The target is small ubiquitin-related modifier: MSDTETKPSSQDGGDKKDGEYIKLKVIGQDSSEIHFKVKMTTHLKKLKESYSQRQGVPASTLRFLFEGQRIADNQTPKELGMEDEDVIEVYQEQTGGLWND

The starting nanobody, numbered sequentially along its chain, is: EVQLVESGGRLVRTGGSLRLSCAASGFSISNYVMGWFRQAPGKEREVVAAIDPDGSLIWHADFVKGRFTISRDNAKNTVYLQMNSLKPEDTAVYYCAAATSFGLIRREGPDYWGQGTQVTVSS

The predicted pose of the binder on its target:
């Protein structure tokens, strides 16, 4: 007997399509999570700056990764193919200088 | 002349829902990060949620995310907080505030504050 589960997911406020928010989980090195809702066309610089401001550090000291790839300021969730509940990992920015030194 | 006026706070039962409004006058909220704060008896005021000027970025505190939704209507110069699945621990005075950046939407930084509206959640 097959279960015909209707899509009960019902509602995240009922907004569809244009201007819809997705929730992104921003996880720091201390395993803390901060959740942001962003529109699909938002430049992720806003998220990076907001997170950094909440943490009390300059955004330049942090590196934001989605699926292992650095997120650039002018990229959007749409361009990166992000979906609701996706994870952004945050690490301390590494400075060069480890070559043959 | 600048004013933020909250409304909508009242007594509700655990599990209930409530929508707060914050009407601004004397300035346009379209240039501000808007936030909701709360202060429970005996506790420090804490930020609940914030929304950037065009509404494209929203942040919620860990303790309320998933249950509360901040929104704004710049044409009506008004900010909202939809509160669902209310718990007794949500009992507090809720304040609307305006700041020029997300970094300033902290307890130290807003330029303008409302007078607050009381939310009471009964068991």
């Amino acid at each position: 007997m097959s279960d015909t589960e209707t899509k009960p997911s019902s509602q995240d406020g009922g907004d569809k399509k244009d201007g819809e928010y997705i929730k992104l989980k921003v996880i720091g090195q201390d395993s803390s999570e901060i959740h942001f809702k962003v529109k699909m066309t938002t430049h992720l610089k806003k998220l990076k700056e907001s997170y950094s401001q909440r943490q009390g550090v300059p955004a330049s000291t942090l590196r934001f990764l989605f699926e292992g790839q650095r997120i650039a300021d002018n990229q959007t969730p749409k361009e990166l193919g992000m979906e609701d509940e996706d994870v952004i990992e945050v690490y301390q920015e590494q400075t060069g200088g480890l070559w043959n030194d | 002349e600048v004013q933020l006026v909250e409304s909508g706070g009242r007594l509700v039962r655990t599990g209930g829902s409530l929508r707060l409004s914050c009407a601004a006058s004397g300035f346009s909220i379209s240039n501000y990060v808007m936030g909701w704060f709360r202060q429970a008896p005996g506790k420090e005021r804490e930020v609940v949620a914030a929304i950037d000027p065009d509404g494209s970025l929203i942040w919620h505190a860990d303790f309320v995310k998933g249950r509360f939704t901040i929104s704004r209507d710049n044409a009506k110069n008004t900010v909202y907080l939809q509160m669902n699945s209310l718990k007794p621990e949500d009992t507090a005075v809720y304040y609307c505030a305006a700041a020029t950046s997300f970094g300033l939407i902290r307890r130290e930084g807003p330029d303008y504050w409302g007078q607050g509206t009381q939310v009471t959640v009964s068991s």

All structures are computer models, and effects on binding are predicted from them rather than measured.

The first mutant, G55L+R106K, is expected to be a much weaker binder than the starting nanobody, which serves as the reference until improved upon. The binder's Gly55, in CDR2, makes a backbone hydrogen bond to target Tyr21, while its Arg106, in CDR3, bonds to the backbone of target Gln53 and rests against Arg54. The mutant cannot be placed reliably, leaving the cause unresolved.

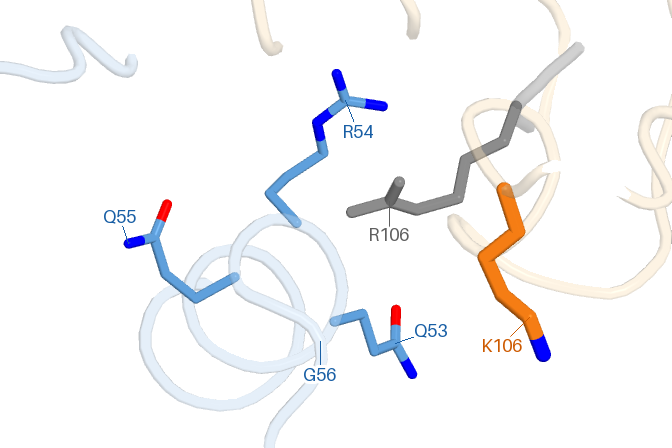
R106K is overlaid on the reference pose, with the old side chain gray, the new one orange, and target residues including Gln53 and Arg54 blue. Here and below, any dashes link polar atoms that lie close in one sampled model; only those that persist from model to model count as bonds in the text.

G55V+L57Y is predicted to diminish binding sharply. Binder Leu57 sits between a target strand (Phe36, Val38) and helix (Lys46, Leu47). Tyrosine may be too large for this mostly nonpolar groove, although no dependable model emerges and the valine could also contribute.

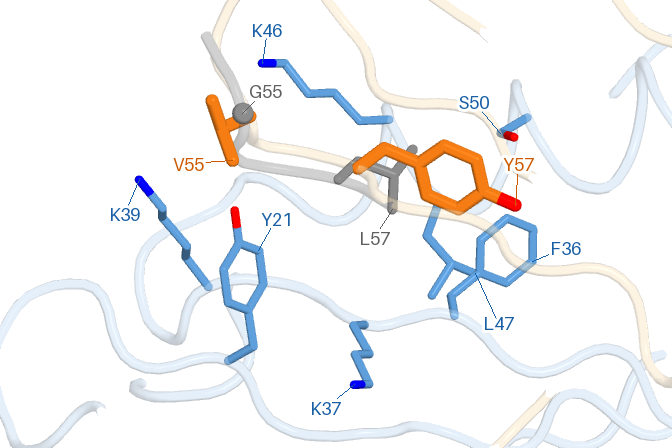
G55V+L57Y is superimposed on the reference pose beside target Tyr21, Phe36, Lys46 and Leu47.

L57I+F102I is predicted to destabilize the complex. Binder Ile57 keeps the groove contacts and adds target Thr42, and the CDR3 isoleucine touches target Ser50 as phenylalanine did. The contacts alone do not explain the decline; a poorer match in shape is possible.

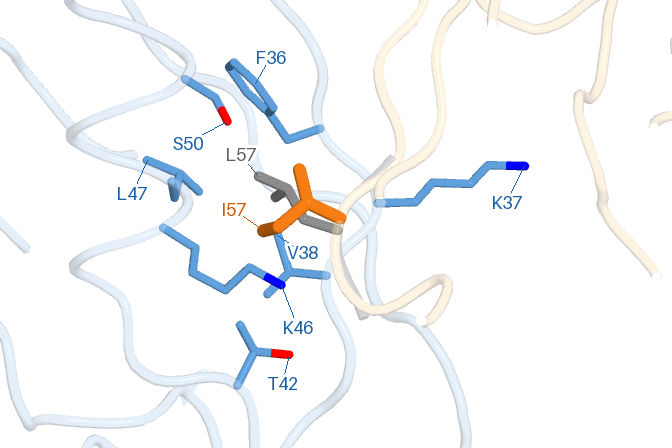
L57I is shown among target Phe36, Val38, Thr42, Lys46 and Leu47.

With L57Y+I58Y, the nanobody is expected to be a far weaker binder. Its original Ile58 lies against target Tyr21 and pairs backbone to backbone with target Lys37. The mutant's placement is uncertain, as with the earlier L57Y mutant, casting suspicion on that shared replacement.

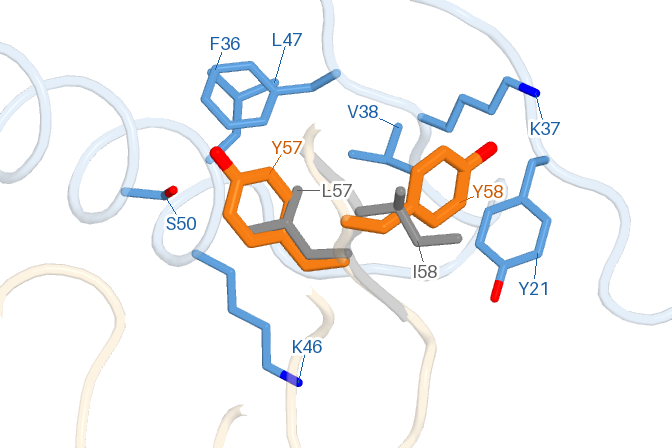
L57Y+I58Y is laid over the reference pose near target Tyr21, Phe36 and Lys37.

G55I+G103Y is predicted to diminish binding. Binder Ile55 preserves the backbone bond to target Tyr21, and the new CDR3 tyrosine leans on target Gln53, which glycine only grazed. However, binder Leu57 loses contact with target Val38, suggesting that the added bulk disturbs its seating.

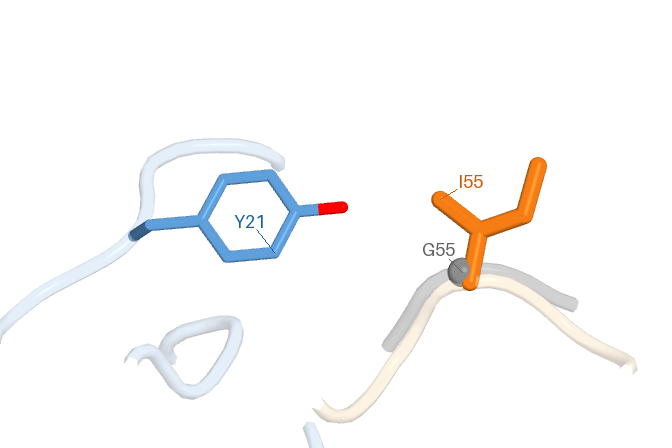
G55I is shown beside target Tyr21.

L57D+G103Y is predicted to destabilize the complex severely. No reliable arrangement is found, whereas the previous mutant had one despite carrying G103Y. The likelier cause is therefore the aspartate, which would bury a charge where leucine meets target Phe36, Val38 and Leu47.

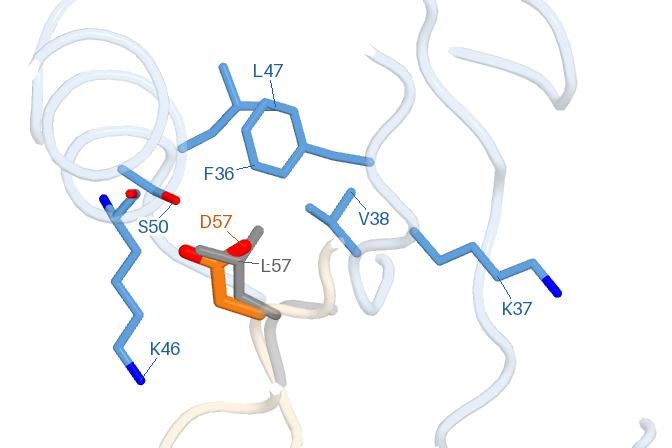
L57D is overlaid on the reference pose among target Phe36, Val38 and Leu47.

The L57P+F102P mutant is expected to be a much weaker binder. It gives up both the groove-filling leucine and the ring that meets target Ser50. Prolines may also distort the two binder loops, but the model is too uncertain to show this.

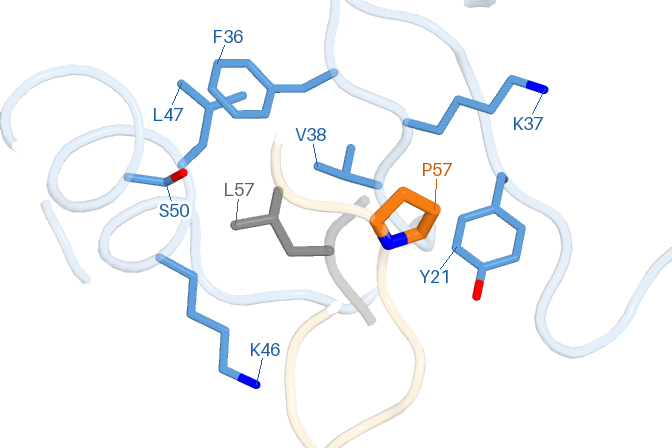
L57P is superimposed on the reference pose near target Phe36, Val38 and Leu47.

G55L+S56V is predicted to diminish binding greatly. Binder Ser56 hydrogen-bonds to target Lys46 and, through its backbone, to target Lys39 and Thr42. Valine lacks serine's hydroxyl, but with no trustworthy pose and a second replacement next door, the cause remains open.

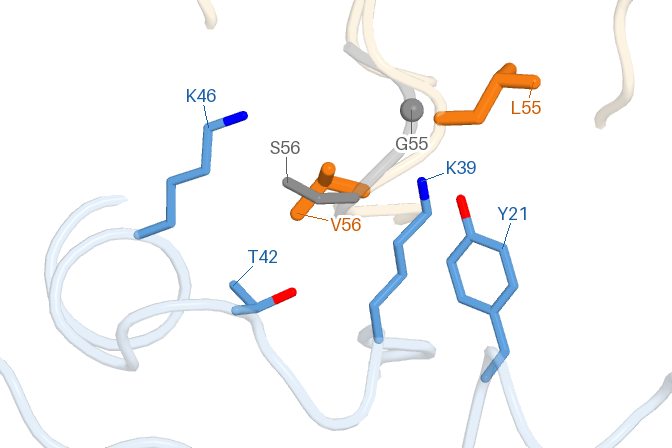
G55L+S56V is shown with target Tyr21, Lys39, Thr42 and Lys46.

Introducing S56Y+G103N is predicted to destabilize the complex markedly. Tyrosine may not fit where serine nestles against target Thr42, and asparagine adds a side chain near target Gln53. The new contacts cannot be assigned with confidence.

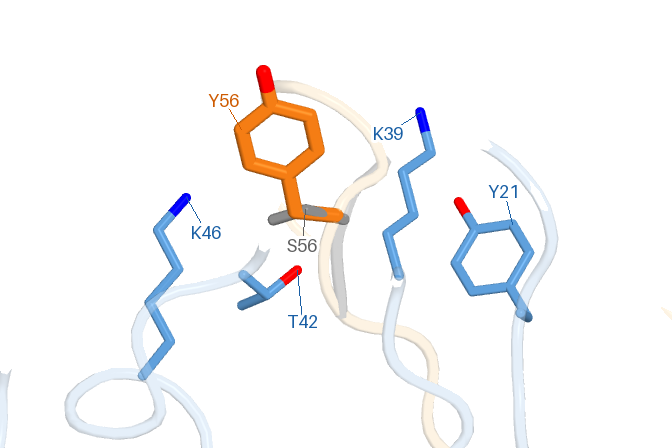
S56Y appears beside target Tyr21, Lys39, Thr42 and Lys46.

S56E+P110A is predicted to boost binding greatly and becomes the reference. Binder Glu56 keeps the backbone pairing with target Lys39 and lies along target Lys46, forming a salt bridge where serine offered a hydrogen bond. This probably drives the gain, since binder position 110 makes no persistent contact before or after, although an indirect effect of alanine on CDR3 is possible. The gain comes despite binder Trp59 losing target Arg54 and binder Lys65 approaching the like-charged target Lys23.

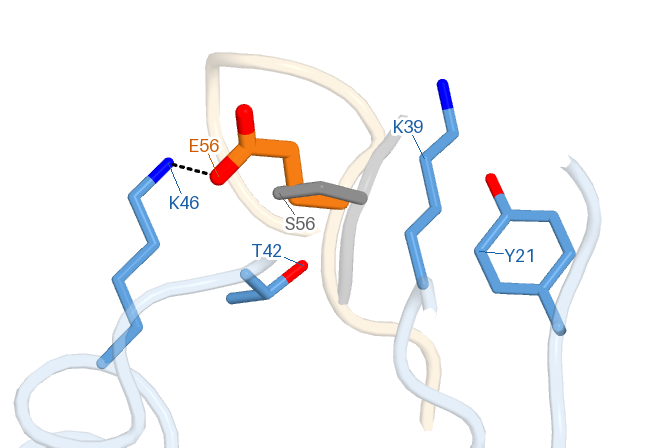
S56E is shown with target Tyr21, Lys39, Thr42 and Lys46.

Against this new reference, E56S+I105L is expected to be a weaker binder. Serine trades the salt bridge to target Lys46 for a hydrogen bond, and the CDR3 leucine fails to keep isoleucine's contact with target Arg54. Binder Ser101 also leaves target Gln53, so several losses may contribute.

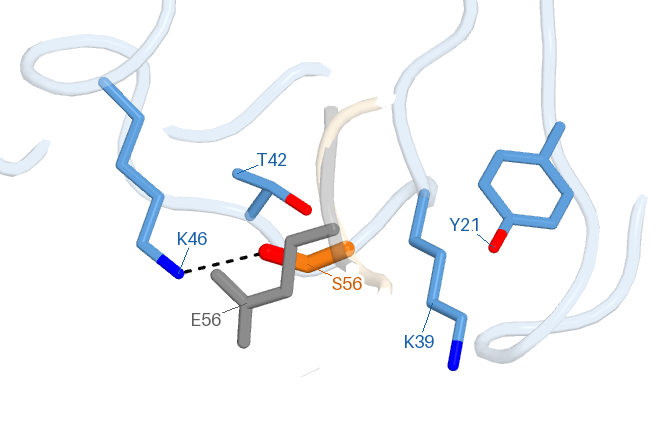
E56S is drawn near target Tyr21, Lys39, Thr42 and Lys46.

E56S+F102Y is predicted to destabilize the complex. Binder Tyr102 retains the contact with target Ser50 and the backbone bond to Gln53, but lacks the contact that phenylalanine makes with target Phe36 in this reference. The glutamate's salt bridge disappears again, and binder Ser101 and Ile105 disengage from target Gln53 and Arg54.

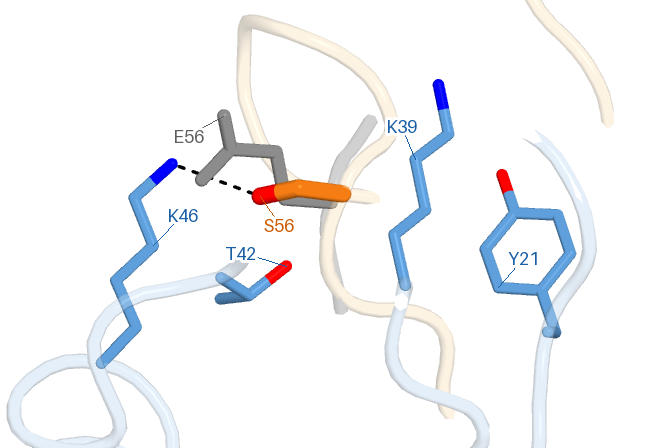
E56S appears with target Lys39, Thr42 and Lys46.

I58Y+I105Y is predicted to diminish binding. Binder Tyr58 keeps isoleucine's interactions and adds packing against target Lys37, but binder Tyr105 only brushes target Arg54. That loss may outweigh the gains, even though binder Trp59 returns to this arginine and binder Glu56 adds a backbone bond to target Thr42.

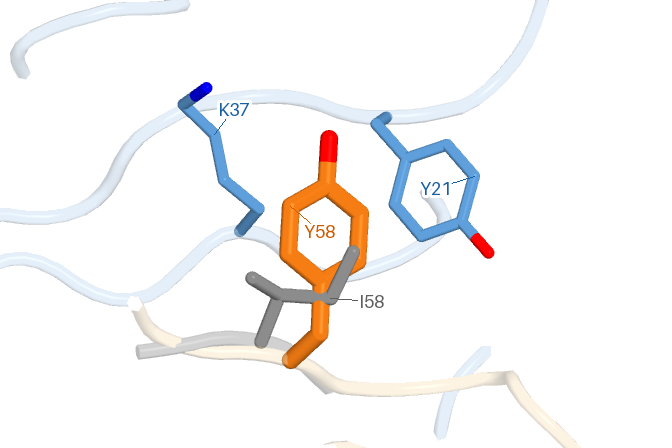
I58Y is shown with target Tyr21 and Lys37.

The E56S+I58M mutant is expected to be a far weaker binder. Methionine preserves the contact with target Tyr21 and adds packing on Lys37, while serine forfeits the salt bridge to target Lys46. The missing charge is a plausible cause, although the contacts do not account for the size of the drop.

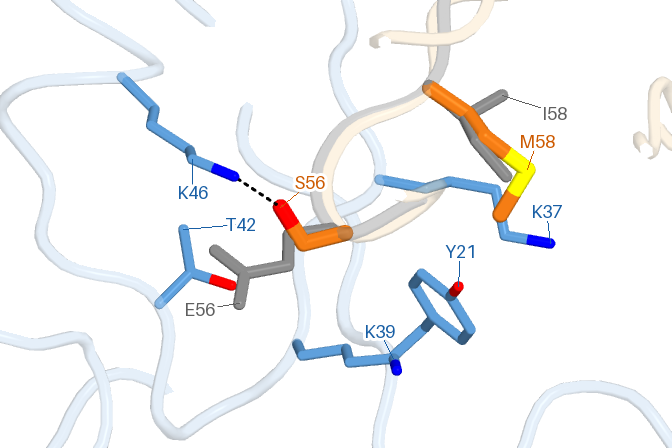
E56S+I58M is drawn beside target Tyr21, Lys37, Lys39 and Lys46.

L57W+F102N is predicted to destabilize the complex greatly. Both original side chains touch target Phe36 and Ser50. Tryptophan probably overfills the groove, and asparagine would remove nonpolar cover from it, but no reliable pose is available to check either idea.

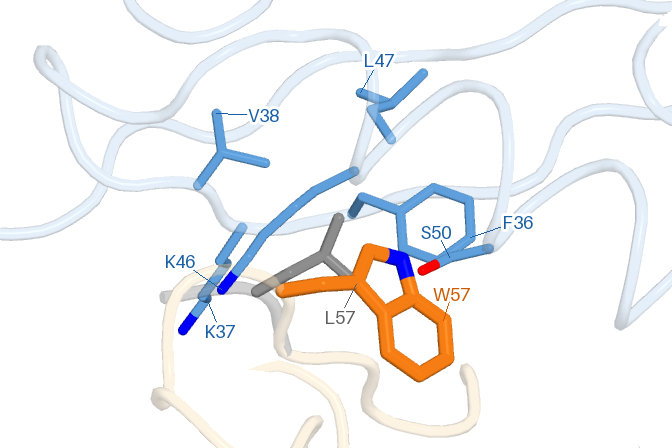
L57W is overlaid on the reference pose among target Phe36, Val38, Leu47 and Ser50.

D52T+F102G is predicted to diminish binding steeply. Threonine cannot reproduce binder Asp52's salt bridge to target Lys46, and glycine removes the ring lying against target Phe36 and Ser50. Either loss could explain why the mutant has no well-defined placement.

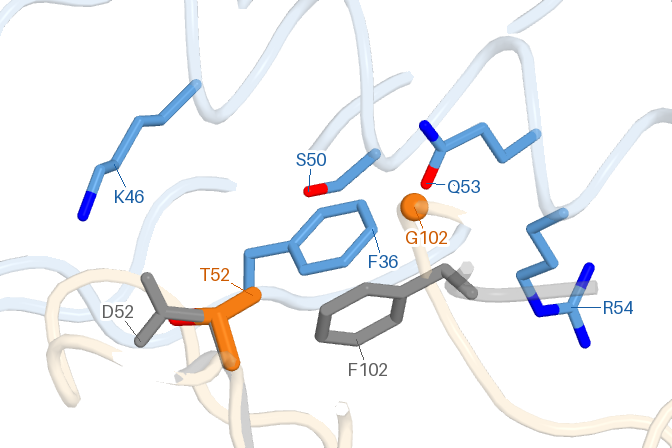
D52T+F102G is superimposed on the reference pose near target Phe36, Lys46 and Ser50.

D54T+I58L is predicted to stabilize the complex and is carried forward as the reference. Binder Leu58 retains the contact with target Tyr21 and the backbone pairing with Lys37, and now also packs against that lysine. Binder Thr54 gives up a salt bridge and scarcely reaches target Lys46, while binder Asp52 gains packing against it. Two acidic partners may suffice for this lysine, though neither replacement is tested alone.

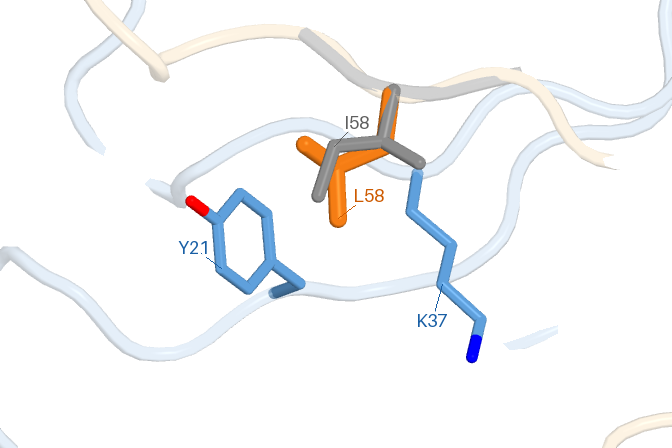
I58L is shown beside target Tyr21 and Lys37.

With T54D+E56S, the nanobody is expected to be a much weaker binder. Its Asp54 regains a salt bridge to target Lys46, but its Ser56 cannot form one, and its Asp52 no longer packs against the lysine. Net charge is unchanged, which suggests that the location of the acid matters.

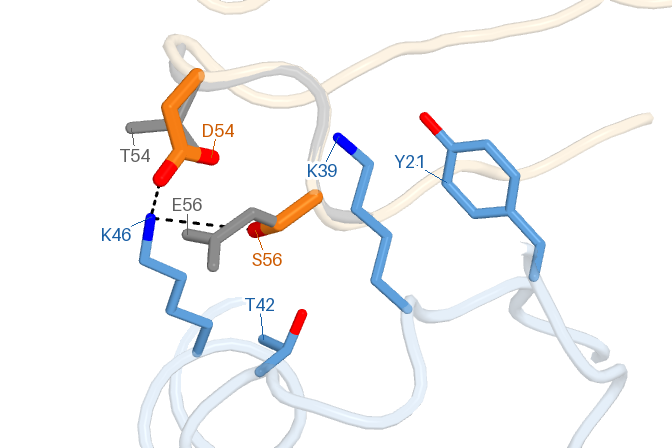
T54D+E56S appears with target Tyr21, Lys39, Thr42 and Lys46.

D52Y+L58H is predicted to destabilize the complex severely. Tyrosine removes an acidic partner of target Lys46, and histidine puts a more polar ring where leucine meets target Tyr21 and Lys37. Both could be costly, but the mutant's contacts remain uncertain.

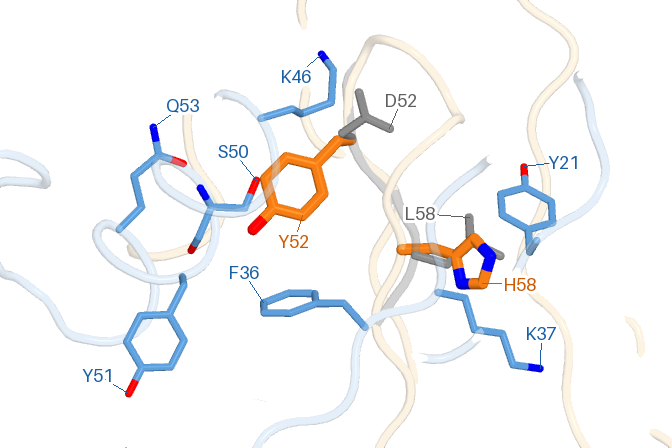
D52Y+L58H is laid over the reference pose near target Tyr21, Lys37 and Lys46.

The best design overall carries D54T+S56E+I58L+P110A, has a confidently modelled interface, and is expected to be a much stronger binder than the starting nanobody: EVQLVESGGRLVRTGGSLRLSCAASGFSISNYVMGWFRQAPGKEREVVAAIDPTGELLWHADFVKGRFTISRDNAKNTVYLQMNSLKPEDTAVYYCAAATSFGLIRREGADYWGQGTQVTVSS

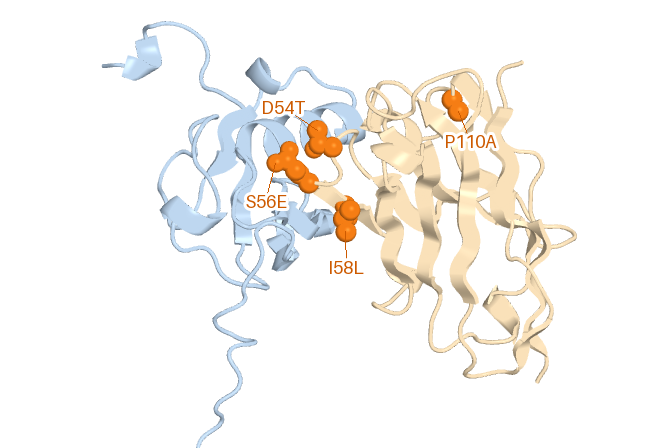
The final complex shows the target in pale blue and the binder in pale orange, with side chains that differ from the start as orange spheres.

The predictions favor a binder whose CDR2 pairs with the target's strand, through backbone bonds from binder positions 56 and 58 to target Lys39 and Lys37, and presents well-placed acids to target Lys46. Binder Asp52 and Glu56 supply that charge, while position 54 can be neutral. Leucine is favored at binder position 57, in the groove lined by target Phe36, Val38 and Leu47, and also suits position 58, against target Tyr21 and Lys37. In CDR3, the favored design keeps aromatic Phe102 against target Phe36 and Ser50, with binder Ile105 and Arg106 against target Arg54.

The predictions disfavor removing the acid at binder position 52 or 56, adding bulk at its Gly55 or Gly103, replacing its Phe102, and putting aromatic, charged or proline residues at position 57. Because every mutant carries two replacements, these preferences for individual positions remain inferences.